Mutating a minibinder against a bacterial nucleic acid-binding protein

The target was a bacterial nucleic acid-binding protein, with the sequence: MRKVFADTVYWIAIVKPGDSHAAVAQKARRLLGSCIIVTTDEVLSEFVTAIGTKGGPVLRAKAVETVKRILANANVRVVMQSRESFLNALELFSQRPDKGYSLTDCSSMNVMKAEKIAEILTNDHHFEQEGFKILIDPR

The starting minibinder had the sequence: MSDDDFDDESDLSPEERRALRDAFEDGDVEGLRRLLAEHGLDESDLVDIALANDPEEAYRAFRRFRRAR

Predicted complex (target, then binder):
Amino acid sequence: MRKVFADTVYWIAIVKPGDSHAAVAQKARRLLGSCIIVTTDEVLSEFVTAIGTKGGPVLRAKAVETVKRILANANVRVVMQSRESFLNALELFSQRPDKGYSLTDCSSMNVMKAEKIAEILTNDHHFEQEGFKILIDPR
Amino acid sequence: MSDDDFDDESDLSPEERRALRDAFEDGDVEGLRRLLAEHGLDESDLVDIALANDPEEAYRAFRRFRRAR
């Protein structure tokens, strides 16, 4: 089954009402058909922070519940963070000093390379610089 | 207008099933949100529908959440 990586922007686009990427992200997802979505603890941590810190207790609780739904969904595989994966992300981060990659981007890129995943639900062109195909592109 | 007192509350009408299928296949997130809201469901319920691989998975997820309400 086809594997596709999902970045923070994808999770926000599903959950946040009125998100500017909602329509493009969901249409991109429908075009994929049957697939396994791969993401990471790091991406989900970034997602929870982005949604939960500004929205008060109700939205914070919904962000937590959403992560629990993602962890339990058979169509999603969440790659666990480890000491090794953290150090490997730091290594890539240090090797690309002239790129604007976040540490989270580096951890995602490492997972994609290790698992031979070529496609990512993101609008972040940094992934194209590493040879991946981005799927949330309004252009 | 609903006949919920004589139907299994987890079942969608044929019209609702079509609306769900159309919104799902078209990637119409706002249509999905509207349908969920009409049944007392919210953003966390949307994630399972959005992650469905086909309309039947989406329909089963929707039924499950409506029933658990």

All structures and effects described here came from computational prediction and may not reflect real binding.

With R33→F and E57→K, predicted affinity sank far below that of the starting design, the first incumbent. Binder R33 had hydrogen-bonded to the backbone of target I14, V15 and K16, and binder E57 to target N75. Phenylalanine's ring cannot form such bonds, and lysine reverses glutamate's charge. The variant could not be placed reliably, so either loss might have been responsible.

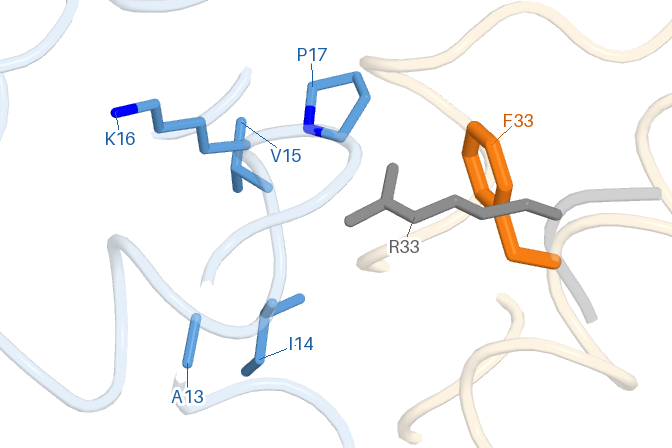
R33→F near target I14, V15 and K16, with the variant laid onto the earlier pose, the old side chain in gray, the new one in orange and target residues in blue. Throughout, dashed lines are the polar contacts of just the one model drawn; the discussion ignores those that don't recur across predictions.

The variant with N53→Y and E57→Y was predicted to bind much worse. From a binder loop, N53 had hydrogen-bonded to target R29, N75 and the C35 backbone while resting against S34. No dependable complex emerged, perhaps because a bulky ring could not reproduce this compact polar network, though the bond from binder E57 was also at stake.

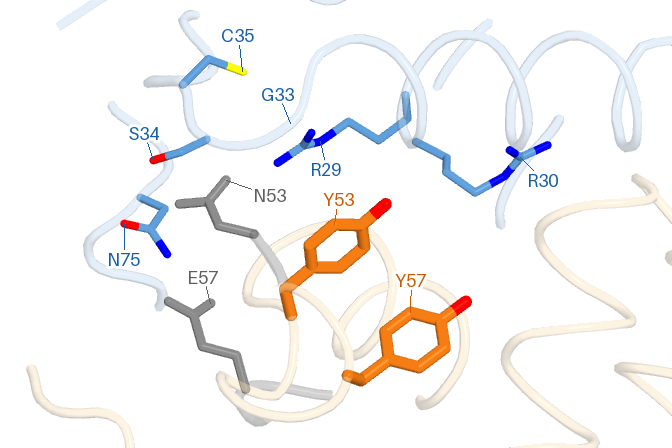
N53→Y and E57→Y near target R29, S34, C35 and N75.

Grafting D42→Q and N53→Y onto the incumbent greatly loosened its modelled grip and left its position uncertain. Glutamine removed the charge that binder D42 had paired with target K62. The recurrence of N53→Y cast suspicion on the tyrosine without isolating it.

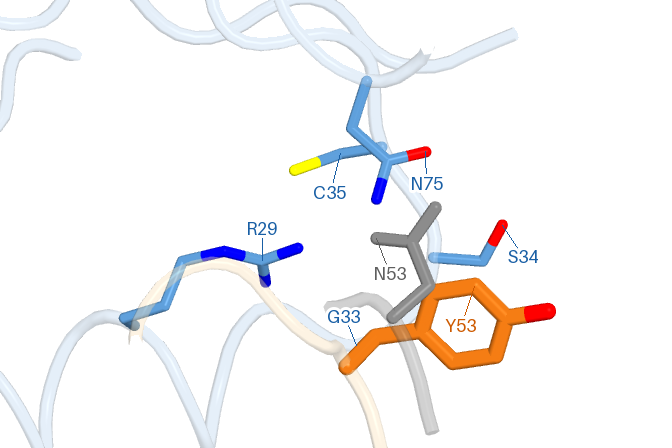
N53→Y near target R29, S34, C35 and N75.

Together, A23→M and A50→V were predicted to benefit binding. Binder position 23 made no lasting contact either way. In the binder's third helix, V50 kept alanine's contact with target I14 and its backbone bond to target R30, and also reached target Q26, plausibly filling spare room. Binder E30 gained a bond to the target G18 backbone, while binder R33 kept only its bond to target V15 and settled against P17. This variant became the incumbent.

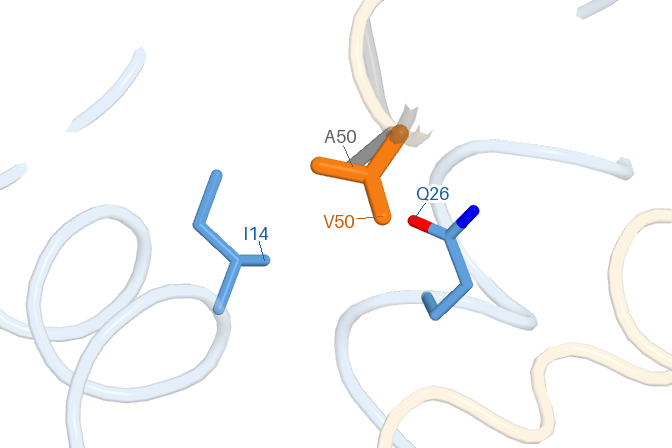
A50→V beside target I14 and Q26.

Carrying F24→Q, L46→Y and D48→Y, the binder was expected to attach far less firmly. Binder F24 had lain against target R30, L46 had grazed target I14, and D48 had formed a salt bridge with target R69 and a hydrogen bond to N73. No credible arrangement was found. Losing the acid beside R69 was one possible cause.

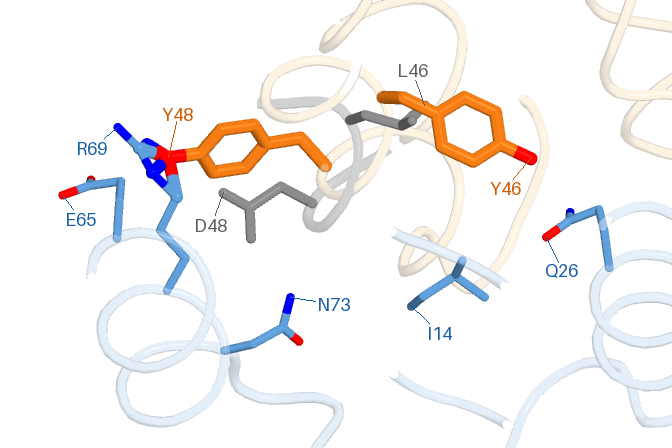
D48→Y and L46→Y near target I14, R69 and N73.

With E30→I, E43→N and N53→I, computed affinity fell far below the incumbent's. Binder I30 lost the bond to target G18, and N43 exchanged a salt bridge with target K62 for contact with P17. Binder I53 still touched target S34 but made none of asparagine's hydrogen bonds. All three sites had lost polar interactions, which probably explained the fall.

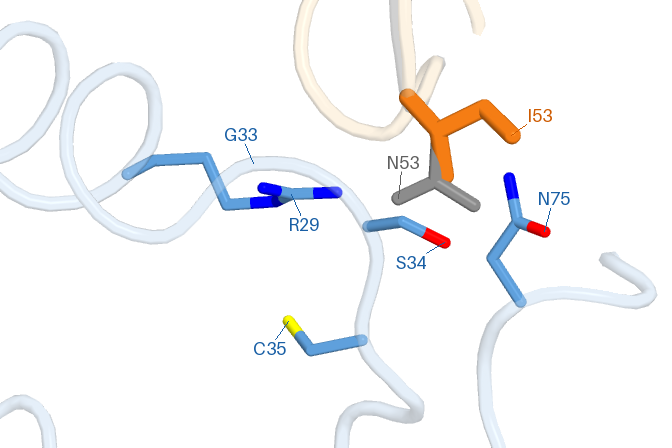
N53→I near target R29, S34, C35 and N75.

The variant with L36→A, L51→I and N53→D was predicted to bind much more weakly. Binder position 36 had no steady contact before or after. Binder L51 had nestled against target W11, N73 and V76, whereas isoleucine shifted toward Y10 and I37, keeping N73 but losing the backbone bond to N75. Binder D53 gained a salt bridge with target R29 but lost the bonds to N75 and C35. Precise shape and bonding appeared to matter more here than an added charge pair.

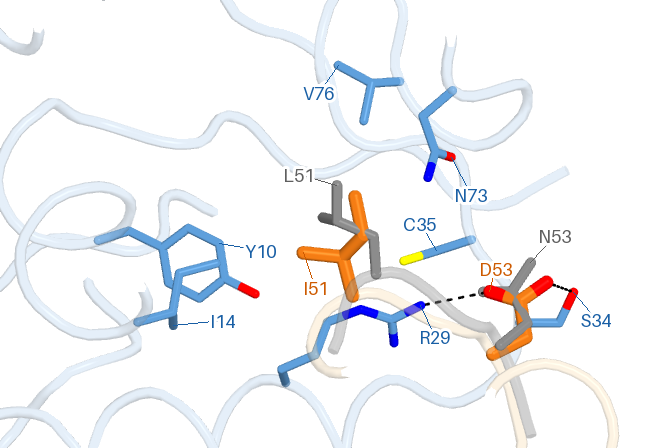
L51→I and N53→D near target Y10, R29, C35, N73 and V76.

Introducing E25→D, E30→F and E57→K sharply weakened the predicted hold, leaving no trustworthy complex. Binder E25 had only brushed target R30, but binder E30 and E57 had hydrogen-bonded to target G18 and N75. Replacing these two acceptors with a ring and a positive charge seemed the likelier cause.

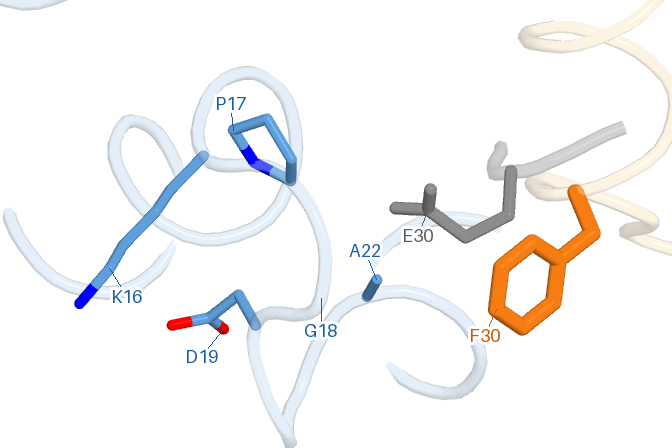
E30→F near target P17, G18 and D19.

Applied together, G27→F and S44→E were predicted to harm binding. Binder F27 leaned on target K27 and R30, where glycine had hardly made contact. Binder E44 added contact with target T66 to those with E65 and R69, but lost the backbone bond to R69. Elsewhere, the bond to target G18 disappeared, suggesting that the larger side chains disturbed the fit.

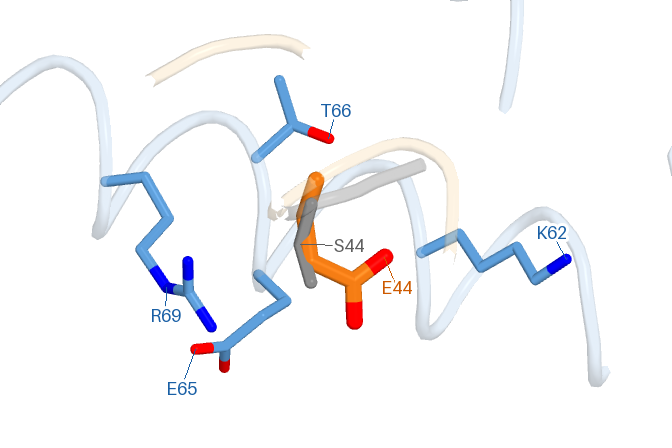
S44→E near target E65, T66 and R69.

With E43→W, S44→E and E57→N, the binder was expected to attach much less tightly. Binder W43 lay against target V15 and K62, and E44 took over the salt bridge to K62 while losing touch with R69. The shorter binder N57 no longer reached target N75. The relocated salt bridge apparently could not offset these losses.

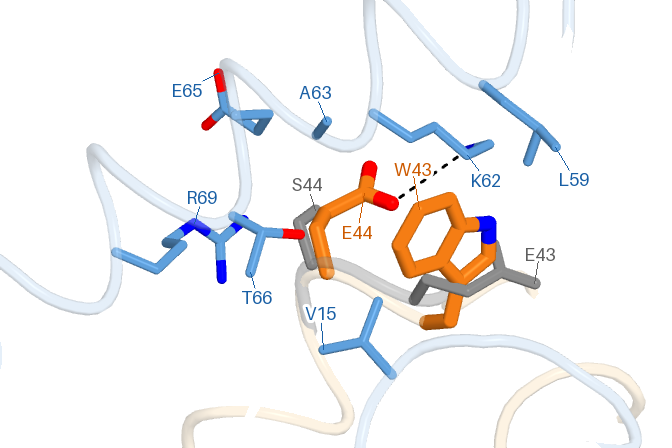
S44→E and E43→W near target V15, K62, E65 and R69.

For F24→M, R33→M and D45→P, modelled affinity dropped below the incumbent's. Binder M24 scarcely reached target R30, and M33 kept contact with target P17 but could not bond to the V15 backbone. Proline removed the salt bridge from binder D45 to target R69 and may have distorted the third helix, since neighbouring S44 also let go of R69.

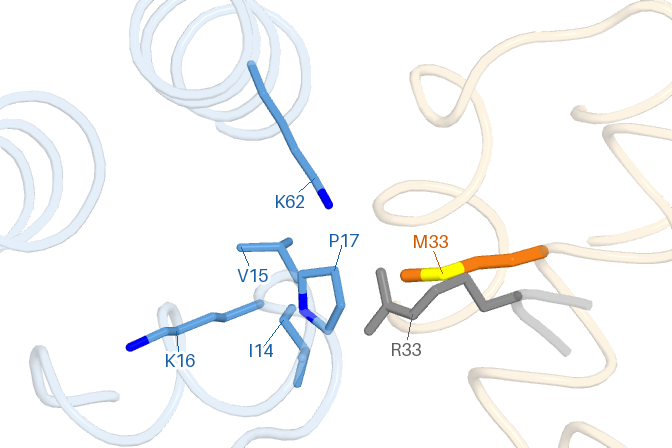
R33→M near target V15 and P17.

The variant with F24→I, E43→D and V50→I was predicted to bind less well. Binder I24 stayed against target R30 and added a backbone bond to Q26, and I50 kept valine's contacts. The shorter binder D43 lost the salt bridge to target K62, but the contacts did not clearly identify a cause.

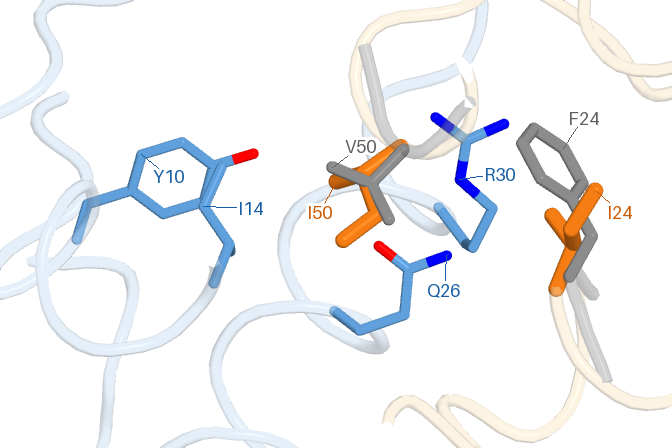
V50→I and F24→I near target I14, Q26 and R30.

Adding E25→Q, V29→A and R33→M loosened the computed grip. Binder position 25 remained marginal, while A29 kept contact with target Q26 but fell short of A22. Binder M33 again lacked the bond to target V15, and the bond to target G18 again vanished. Arginine may therefore have helped secure the binder's second helix against this target loop.

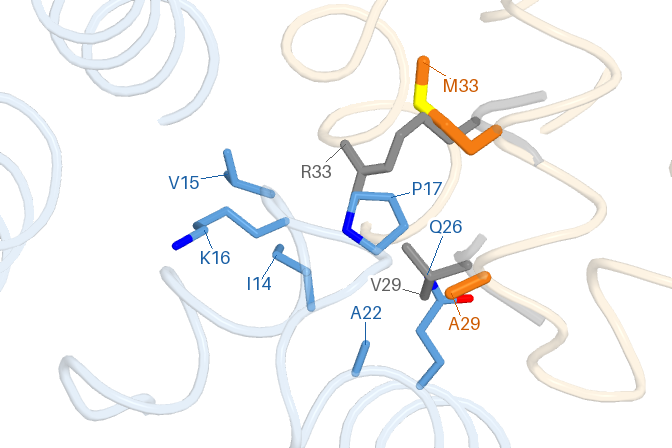
V29→A and R33→M near target V15, P17, A22 and Q26.

In combination, D11→A, E43→D and S44→T were predicted to favor binding. Binder position 11 made no stable contact in either form, D43 only skimmed target P17 and K62, and T44 kept target E65 but released R69. These contacts did not explain the gain, although they suggested that E43→D was tolerable. This variant became the incumbent.

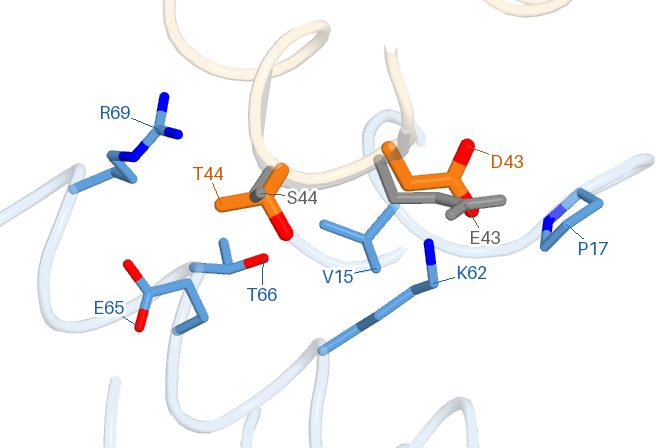
S44→T and E43→D near target K62, E65 and R69.

Carrying D42→E, D54→N and F65→A, the binder was expected to attach more firmly. None of the new residues touched the target steadily, and of the old ones only binder F65 had grazed target R69. Binder T44 now met target K62, and binder V47 met R69, so the benefit may have come indirectly from a better seated third helix. These mutations were also kept.

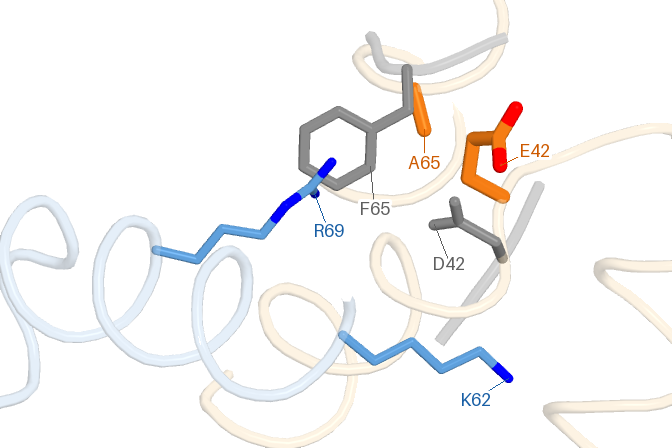
F65→A and D42→E with target K62 and R69.

With F24→M and L51→K, predicted affinity sank far below the incumbent's, and no reliable placement remained. Binder F24 had rested on target R30, and L51 against target W11, N73 and V76. An earlier variant containing F24→M had still docked, so a charged lysine in leucine's largely hydrophobic site was the likelier culprit.

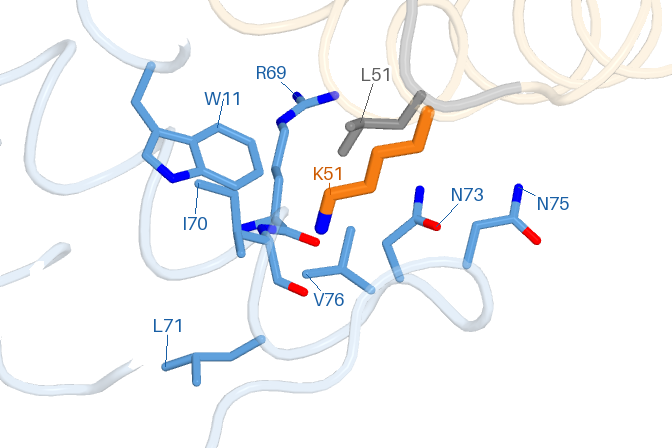
L51→K near target W11, N73 and V76, with the variant laid onto the earlier pose.

The best design carried D11→A, A23→M, D42→E, E43→D, S44→T, A50→V, D54→N and F65→A. It was predicted to bind far better than the starting design, through a confidently modelled interface in which binder D43 did form a salt bridge with target K62. Its sequence was: MSDDDFDDESALSPEERRALRDMFEDGDVEGLRRLLAEHGLEDTDLVDIVLANNPEEAYRAFRRARRAR

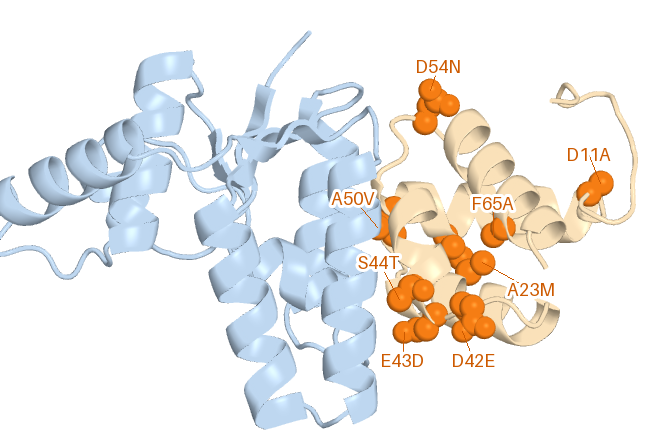
The final complex, with the target in pale blue, the binder in pale orange and side chains that differ from the start as orange spheres.

Overall, the predictions favored an interface carried by the binder's third helix and the loop after it. Hydrophobic side chains of modest size suited that helix: V47 against target T66 and R69, V50 against I14 and Q26, and L51 against W11, N73 and V76. Acids at binder positions 43, 45 and 48 complemented target K62 and R69, with a small residue at binder position 44. Hydrogen bonds came from binder N53 to target R29, C35 and N75, from binder E57 to target N75, and from binder E30 and R33 to the target backbone between I14 and G18. Binder F24 and V29 covered target R30 and Q26.

The predictions disfavored replacing those hydrogen-bonding residues, especially with aromatic or aliphatic ones, as well as glutamate at binder position 44, proline at 45, and lysine or isoleucine at 51. Because every variant combined mutations, these preferences remained inferences rather than isolated effects.